# A minibinder in the cleft of adenylate kinase

The binder covers a broad surface of bacterial adenylate kinase, taking in a glycine-rich loop, a helical region with exposed hydrophobic side chains, and a stretch crowded with charges. It has 68 residues and three helices, with an acidic loop between the second and third.

Target sequence: MRLVLLGPPGSGKGTQAAQMKEALQIPHISTGDLLRGEVVAGTPLGLRAKQVMAQGDLVSDVILIEMLASRLSQADVAKGFILDGYPRNLSQADALDELLAKLGHPLDAVVQLEVPTDVLVERIAGRAQAEGREDDNPDAVRKRLQVYNDSTAPVIGFYEQRGILLRVNGVGRLDEVSRRIATALGR

Starting binder: ESFWELVAEQLARRARRGGPEAAREFLEFFRELFGDDFDDDPDSEEARRAFNELFSIYLKYVRELESQ

Modelled complex:
Amino acid sequence: MRLVLLGPPGSGKGTQAAQMKEALQIPHISTGDLLRGEVVAGTPLGLRAKQVMAQGDLVSDVILIEMLASRLSQADVAKGFILDGYPRNLSQADALDELLAKLGHPLDAVVQLEVPTDVLVERIAGRAQAEGREDDNPDAVRKRLQVYNDSTAPVIGFYEQRGILLRVNGVGRLDEVSRRIATALGR
Amino acid sequence: ESFWELVAEQLARRARRGGPEAAREFLEFFRELFGDDFDDDPDSEEARRAFNELFSIYLKYVRELESQ
């Protein structure tokens, strides 16, 4: 089973990815961890990414999709995967769709965790306040969520038009949300 | 270790060249790569700790610039 996991900051997406990994016995792939792993290992892609970072630039979509192509060709993803942190925009969604078509392994579903904005603000800002962090006050969190919503809306539409988007209520206990995801996946 | 040192060095470089806004852009880029809510992800604990360290470095750097 080949999945993309979408959800706003504070939605519990990472926690649910860990549950899905265990339940489905498939790897959880984070693009952040891919980048770190390639750089640490000193692969050709890792060296290219390191050069871009050394110049003070952000790692490009070209490098990111090449890292995904390398990872998705490995034997341990033969039964599927859970992809997190990618795609974040339409260009990335198109690139992933093309990559998976070339591999002969299209996505089975895209799981979108839905949580009301006020719940997200309370979770993120409450945690930051308890930890003494100033970067995630309520107003900053609302701005960050608006940026996420604006960039993600086209991606959600892309997958909805393809009939593979599964909207799941992300409010509740860990096990409640996990069961909703499993039900949405026909499990 | 060496990856997060690379990221910290780049954060400092961006702050020097483009000020706090450029540094913030860099931090948000890394936050997004790790799924935006890595604060709740047990598999992302290392990245969460590293990001909190990077943010502390950013704040310290900004304060040092303002004190000059």
């Amino acid at each position: 089973m080949r999945l993309v996991l979408l959800g706003p900051p504070g939605s519990g997406k990472g926690t649910q990815a860990a549950q899905m990994k265990e339940a489905l016995q498939i790897p959880h792939i984070s693009t952040g961890d891919l980048l770190r792993g390639e750089v640490v290992a000193g692969t050709p892609l890792g060296l290219r990414a390191k050069q871009v970072m050394a110049q003070g630039d952000l790692v490009s979509d070209v490098i990111l999709i090449e890292m995904l192509a390398s990872r998705l060709s490995q034997a341990d993803v033969a039964k599927g995967f859970i992809l997190d942190g990618y795609p974040r925009n339409l260009s990335q969604a198109d690139a992933l769709d093309e990559l998976l078509a070339k591999l002969g392994h299209p996505l089975d579903a895209v799981v979108q965790l839905e949580v009301p904005t006020d719940v997200l603000v309370e979770r993120i800002a409450g945690r930051a306040q308890a930890e003494g962090r100033e970067d995630d006050n309520p107003d900053a969190v609302r701005k960050r969520l608006q940026v996420y919503n604006d960039s993600t809306a086209p991606v959600i539409g892309f997958y909805e038009q393809r009939g593979i988007l599964l909207r799941v209520n992300g409010v509740g206990r860990l096990d409640e949300v996990s069961r909703r995801i499993a039900t949405a996946l026909g499990r | 270790e060496s990856f997060w040192e690379l990221v910290a060095e780049q954060l400092a470089r961006r702050a020097r060249r483009g000020g706090p806004e450029a540094a913030r852009e860099f931090l948000e880029f890394f936050r997004e790569l790790f799924g935006d809510d890595f604060d709740d992800d047990p598999d992302s604990e290392e990245a969460r700790r590293a990001f909190n360290e990077l943010f502390s470095i950013y704040l310290k750097y900004v304060r040092e610039l303002e004190s000059q």

All structures and binding changes described here are computational predictions rather than observations. Each design adds mutations to the template, meaning the best binder so far, and is compared with it.

## The contact face of helices 1 and 2

Is F26W/L33D predicted to favour binding or disfavour it? It strongly disfavours it. In the template, binder F26 rests against target L58, while L33 touches target L64 and hydrogen-bonds through its backbone to T31 and G32. The variant cannot be placed reliably, so its contacts are unknown. A charge beside leucine could be costly, as could the larger ring.

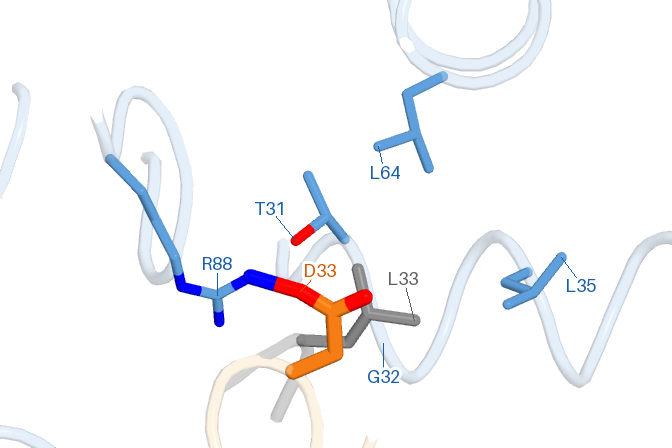
L33D near target T31, G32, L64 and R88, with the old side chain gray, the new one orange and target residues blue. These views use one predicted model apiece and draw its polar contacts as dashes; the text counts only contacts that most of the models share.

Is F34E/F51A predicted to be worse at binding than the template? Yes, worse. Binder F34 lies against target G32 and D33, whereas F51 only brushes target R133 and D135. No dependable pose emerges. Glutamate might be repelled by the target's D33, but the two mutations are not tested separately.

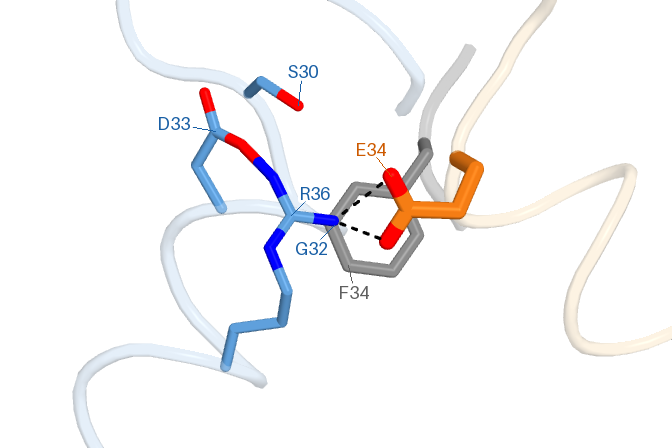
F34E beside target G32, D33 and R36.

Is F3Y expected to enhance affinity or reduce it? It is expected to reduce it sharply. Binder F3 nestles against target L35, R36 and V39. Tyrosine adds only a hydroxyl, yet the variant's placement is uncertain, leaving no contacts to explain the drop.

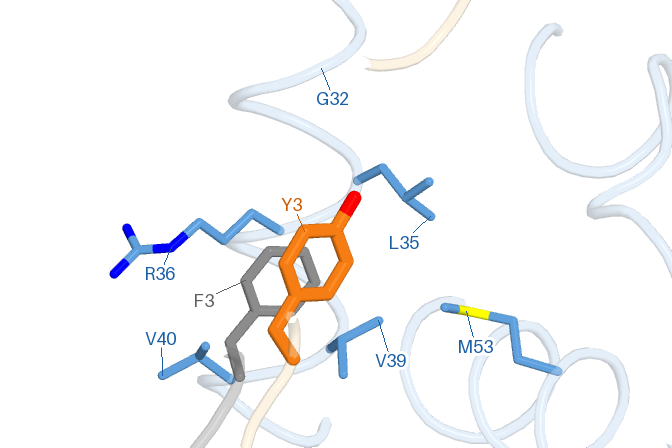
F3Y among target L35, R36, V39 and V40.

Does L6F/F29Y show enhanced predicted affinity over the template? Yes, enhanced. Binder F6 covers target K50 and M53, as leucine did. Y29 keeps the ring against target L58 and V59 and adds a hydrogen bond to the V59 backbone. Binder F26 also reaches target M53, and R14 bonds to the target's D57 backbone, though R17 loses its bond to target Q55. Broader hydrophobic cover and the new polar contacts could each contribute. This design becomes the template.

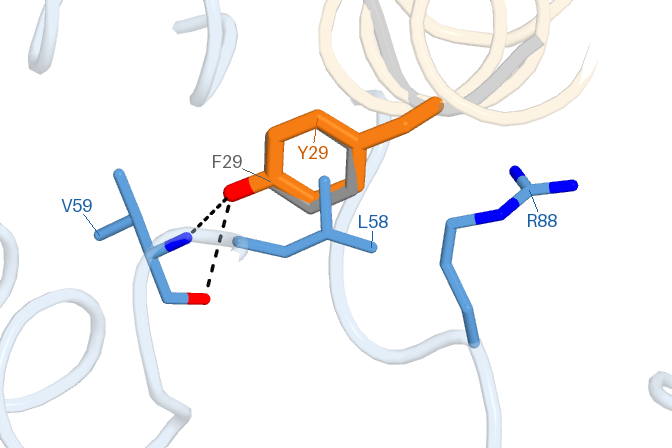
F29Y with target L58, V59 and R88.

Does the model have F3G favouring binding or disfavouring it? Disfavouring it, by a wide margin. The variant has no trustworthy pose. Glycine removes the ring that meets target L35, R36 and V39, and its flexibility may also loosen the binder's first helix.

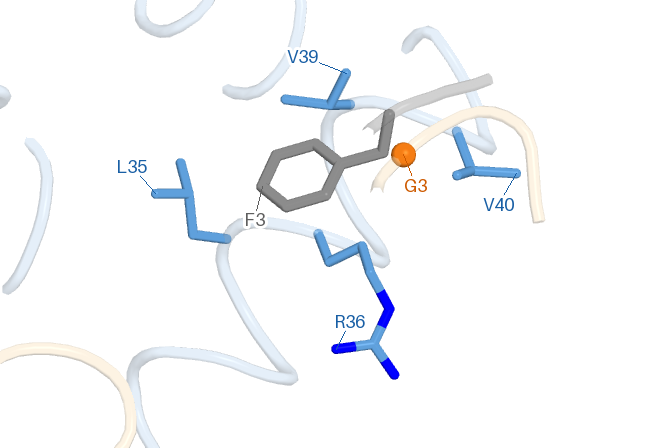
F3G opposite target L35, R36, V39 and V40.

## Polar contacts along helix 2, the loop and helix 3

Is E32V a worse binder than the template in the prediction? No, they're comparable. Binder E32 only grazes target G85 and R88 in this template, while valine settles against R88. Elsewhere, binder E25 gains contact with target L58, and R14 loses contacts at target G56 and D57. An acid seems dispensable here, but valine is not kept.

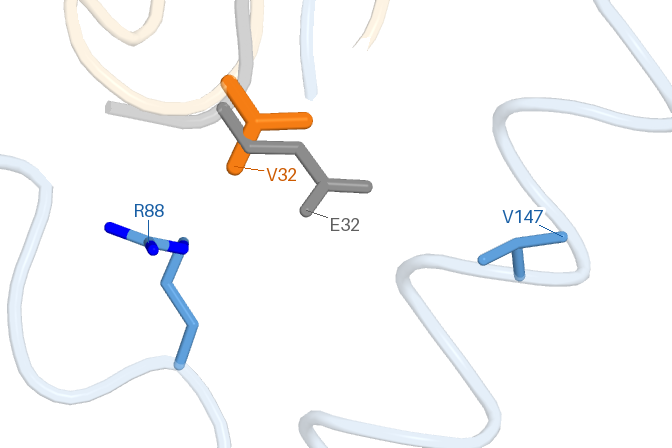
E32V near target R88 and V147.

Is R24N/D40G expected to raise affinity or lower it? It is expected to do neither. Neither arginine nor asparagine at binder position 24 holds a steady target contact. Binder D40 skims target G14, T15 and R127, and glycine skims only T15, so there is apparently little to lose in this pose. The template is unchanged.

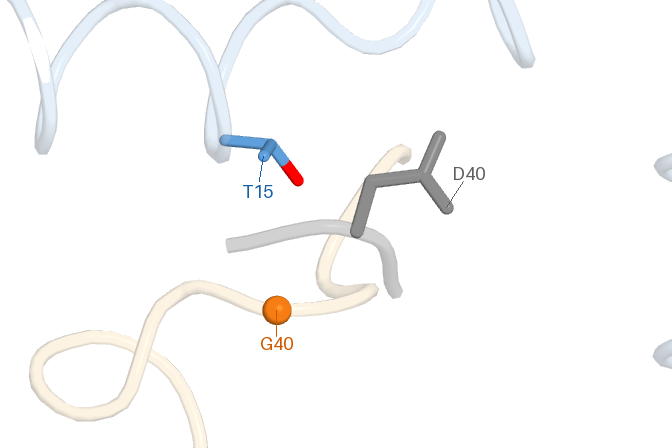
D40G beside target T15, with the old binder laid onto the new pose.

Does F55K show enhanced computed affinity over the template? No, it is comparable. Binder F55 leans on target D135. Lysine keeps that contact and forms salt bridges with D135 and D136, but also approaches the target's positive R133. Attraction and repulsion may roughly cancel, and the template retains phenylalanine.

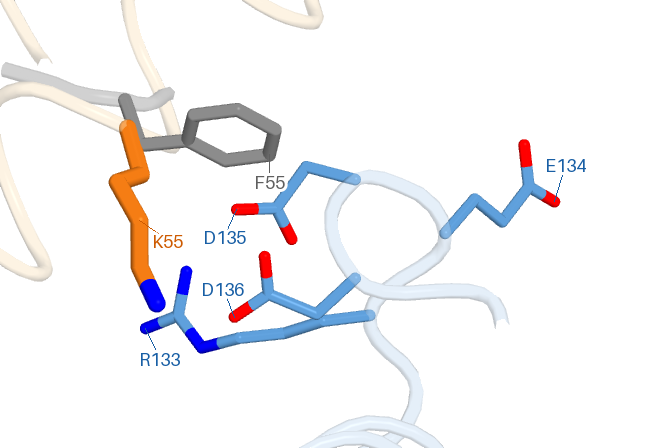
F55K with target R133, D135 and D136.

## Helix 1 and the target patch around R36

On the L6F/F29Y template, is F3Y predicted to favour binding or disfavour it? It favours it. The ring keeps target R36 and V39 and exchanges L35 for V40, while binder F30 also loses touch with target L35. The shift may leave room for the hydroxyl, though the contacts do not clearly explain the gain. The same mutation fared badly on the starting binder, so its effect depends on the surrounding sequence. Y3 joins the template.

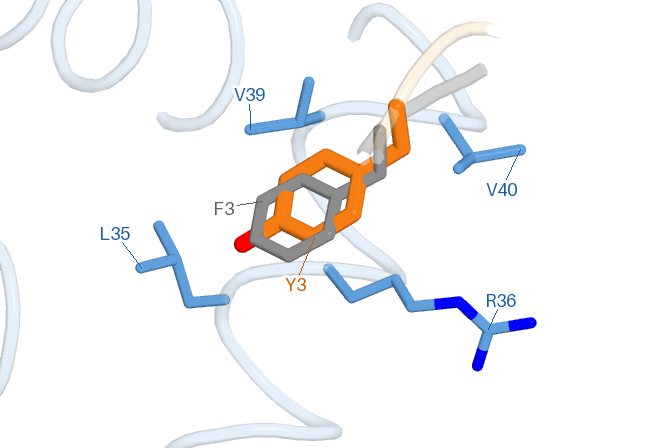
F3Y against target L35, R36, V39 and V40.

Is Y3L/D41E modelled as worse at binding than the template? Yes, far worse. Leucine keeps target R36 and V39 but misses V40, and binder W4 loses its contact with R36. In the loop, D41 sits against target G14 near the like-charged D84, whereas glutamate scarcely reaches G14. New loop contacts, including a salt bridge from binder D39 to target R144, do not compensate. Either mutation could be responsible.

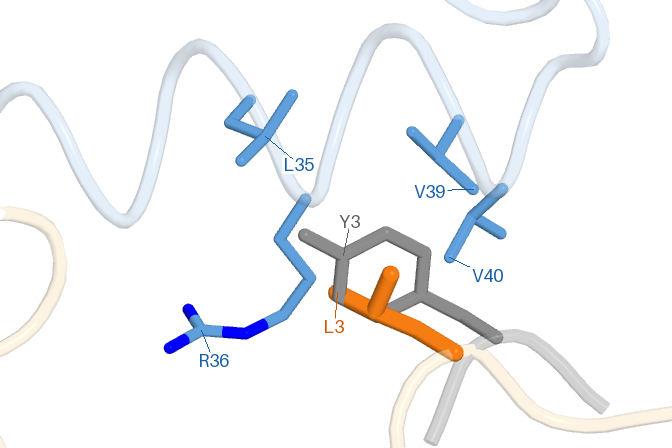
Y3L facing target L35, R36, V39 and V40.

Is Y3W expected to be affinity-enhancing or affinity-reducing? It is expected to be strongly reducing. Tryptophan keeps target R36 and V39, gives up V40 and extends to L35 and M53. Meanwhile, binder F26 loses its contact with target M53. The double ring may be too bulky to fit without disturbing its neighbours.

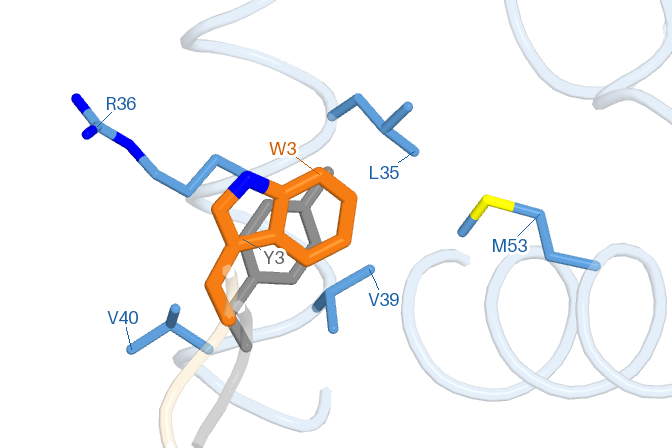
Y3W among target L35, R36, V39, V40 and M53.

## The end of helix 2, the acidic loop and helix 3

Does L33Y/F34Y show enhanced predicted affinity over the template? No, diminished. Tyrosine at binder position 33 still touches target T31 and L64, but leucine's backbone hydrogen bonds to T31 and G32 give way to one with R88. At binder position 34, the ring keeps target G32 and loses D33. One possibility is that extra bulk at position 33 displaces the helix end.

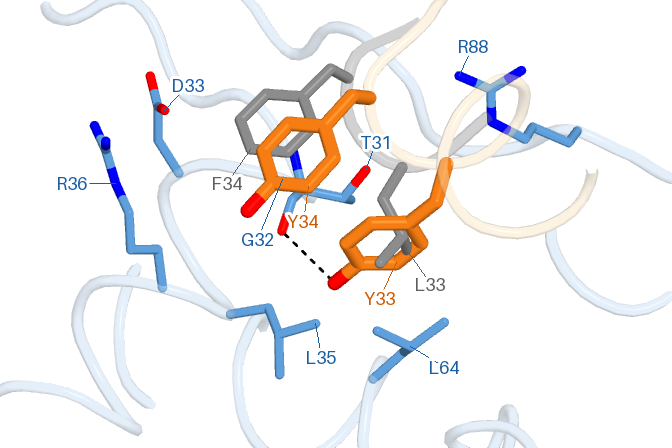
L33Y/F34Y with target T31, G32, D33, L64 and R88.

Is P42T/F55D computed to favour binding or disfavour it? It disfavours it. Binder P42 rests on target A18, while threonine finds no lasting partner. Replacing F55, which lies against target R133 and D135, with aspartate gives a salt bridge to R133 but brings negative charge near D135 and D136. Binder R14 also loses hydrogen bonds to the target backbone. Repulsion, the missing proline or both may account for the decline.

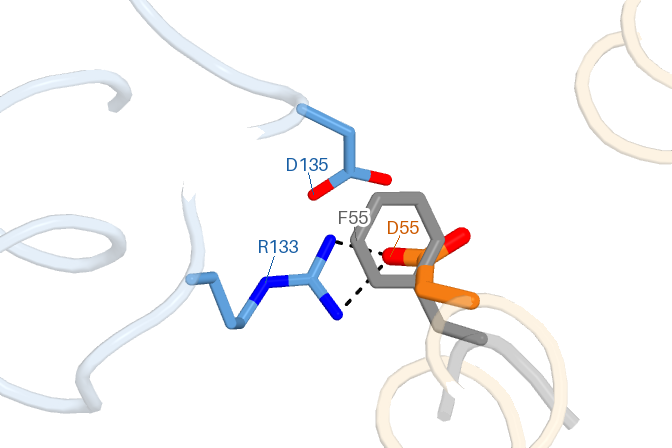
F55D beside target R133 and D135.

Is R31W/G35A predicted to bind worse than the template? Yes, much worse. Binder R31 touches target R144 despite the like charges of R133 and R144, and tryptophan moves to target P9 instead. Binder G35 hydrogen-bonds through its backbone to target K13, while alanine loses this bond and merely brushes P9. The backbone bond from binder L33 to target G32 also disappears. Added bulk at either position may distort the turn into the loop.

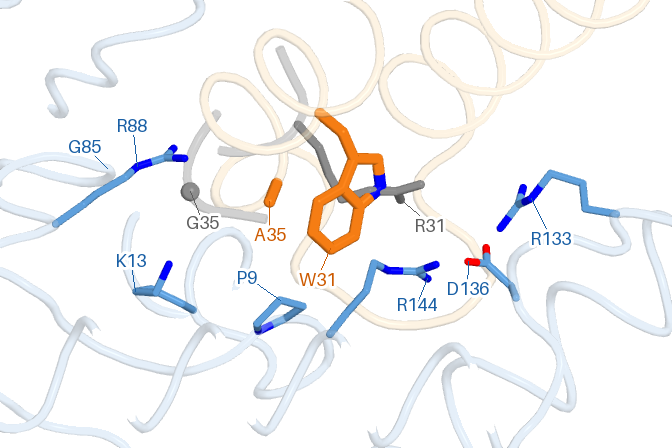
R31W/G35A near target P9, K13, R133 and R144.

Is D40Q/R63K expected to enhance affinity or reduce it? It is expected to reduce it. In this template, binder D40 hydrogen-bonds to target G12 and T15, which glutamine only grazes. Lysine also loses the salt bridge between binder R63 and target E134. Both losses are plausible causes, although D40G was tolerated in an earlier design whose template made little contact at that position.

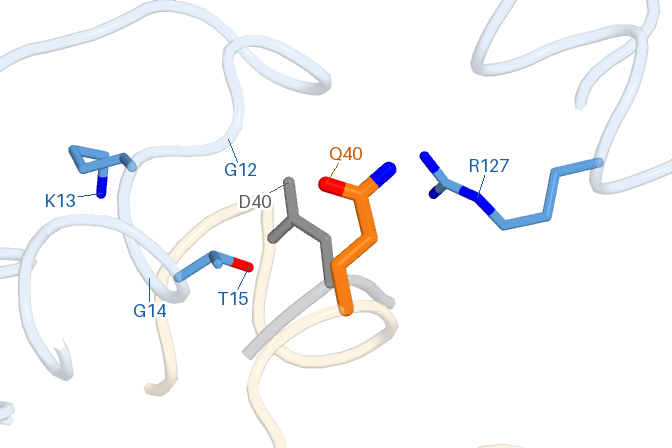
D40Q with target G12, T15 and R127.

Does D37E/D39Y show enhanced modelled affinity over the template? No, it is greatly diminished. Binder D37 hydrogen-bonds to the backbone of target G14. The longer glutamate bonds to target S30 instead, remaining near the acidic D84 and now approaching D33 too. Tyrosine keeps binder D39's contact with target R127 and bonds to R144, but forfeits the salt bridges to R127 and R133. Short acids appear to fit this loop better, though the pair cannot be disentangled.

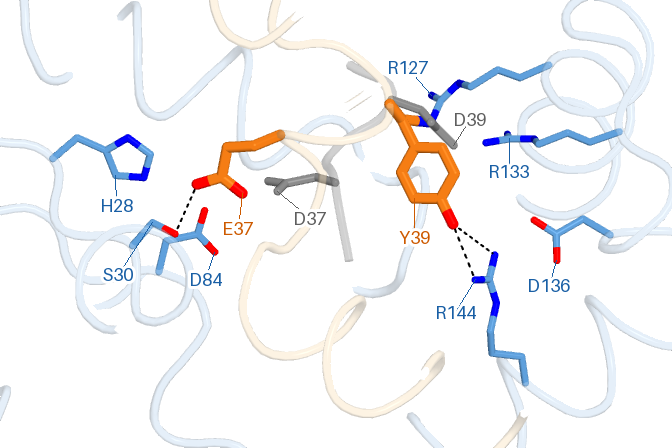
D37E/D39Y among target S30, D84, R127, R133 and R144.

Is P42E predicted to favour binding or disfavour it? It disfavours it. Binder P42's contact with target A18 is replaced by a glancing one with T15. Salt bridges from binder E32 to target R88 and from binder D39 to target R127 also vanish. Proline may help shape the loop, which would fit the decline with P42T/F55D as well.

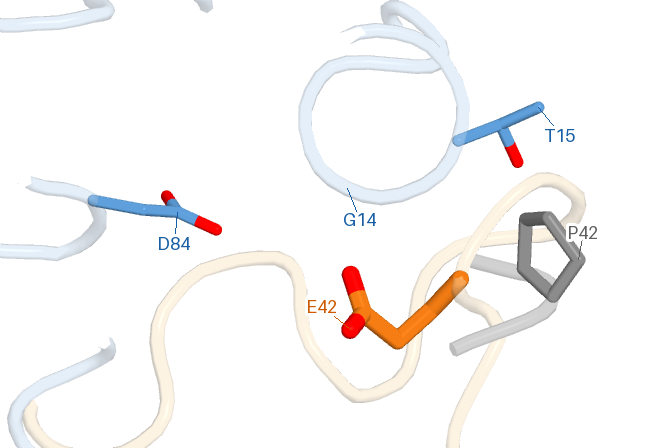
P42E near target G14, T15 and D84, with the old binder laid onto the new pose.

Is F34Y/F38I predicted to be worse at binding than the template? No, it's better. Binder Y34 preserves the ring's contact with target G32 and D33 and adds hydrogen bonds to the G32 backbone and to D33. Neither residue at binder position 38 touches the target consistently, and binder D39 loses its salt bridge to target R127. The new hydrogen bonds are a plausible source of the gain, but I38 could act indirectly, and Y34 did not form them alongside L33Y. Both mutations are kept.

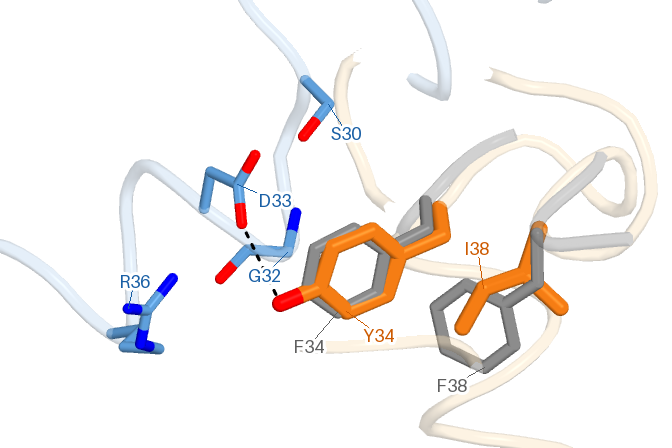
F34Y/F38I, with target S30, G32, D33 and R36.

## What the target asks of a binder

The best design carries F3Y/L6F/F29Y/F34Y/F38I. Its interface is confidently modelled, and it is predicted to bind far better than the starting binder.

Final binder: ESYWEFVAEQLARRARRGGPEAAREFLEYFRELYGDDIDDDPDSEEARRAFNELFSIYLKYVRELESQ

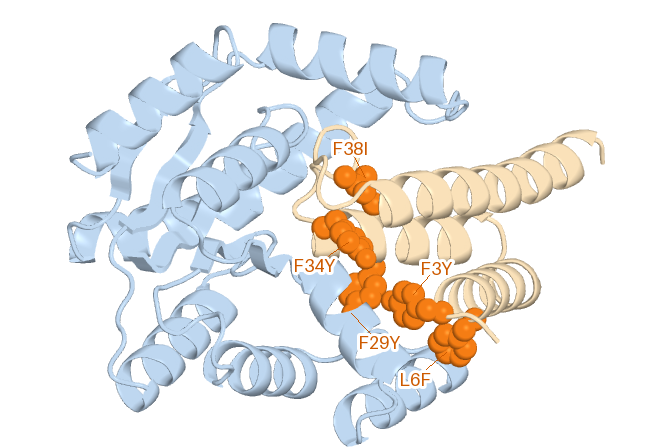
The whole final complex, with the target pale blue, the binder pale orange and side chains that differ from the start shown as orange spheres.

The predictions favour a largely aromatic face on the binder's first two helices. Position 3 suits a single ring against target R36 and V39, with tyrosine preferred once L6F/F29Y is present, while glycine and tryptophan fare very poorly. Phenylalanines at binder positions 6, 26 and 30 gather around target M53. Tyrosines at 29 and 34 combine ring contact with hydrogen bonds, to target V59 and to target G32 and D33 respectively, although each arrived with a second mutation.

Around the binder's loop, the predictions favour keeping L33 and G35 with their backbone bonds, short acids at 37 and 39 facing the target's glycine-rich loop and arginines, and P42 against target A18. Only for P42 does a single mutation support this. Binder positions 24, 32 and 55 tolerate some change without a predicted gain. The changes to avoid are those that crowd the end of helix 2, remove the loop's proline, or place new acids beside target D33, D135 or D136.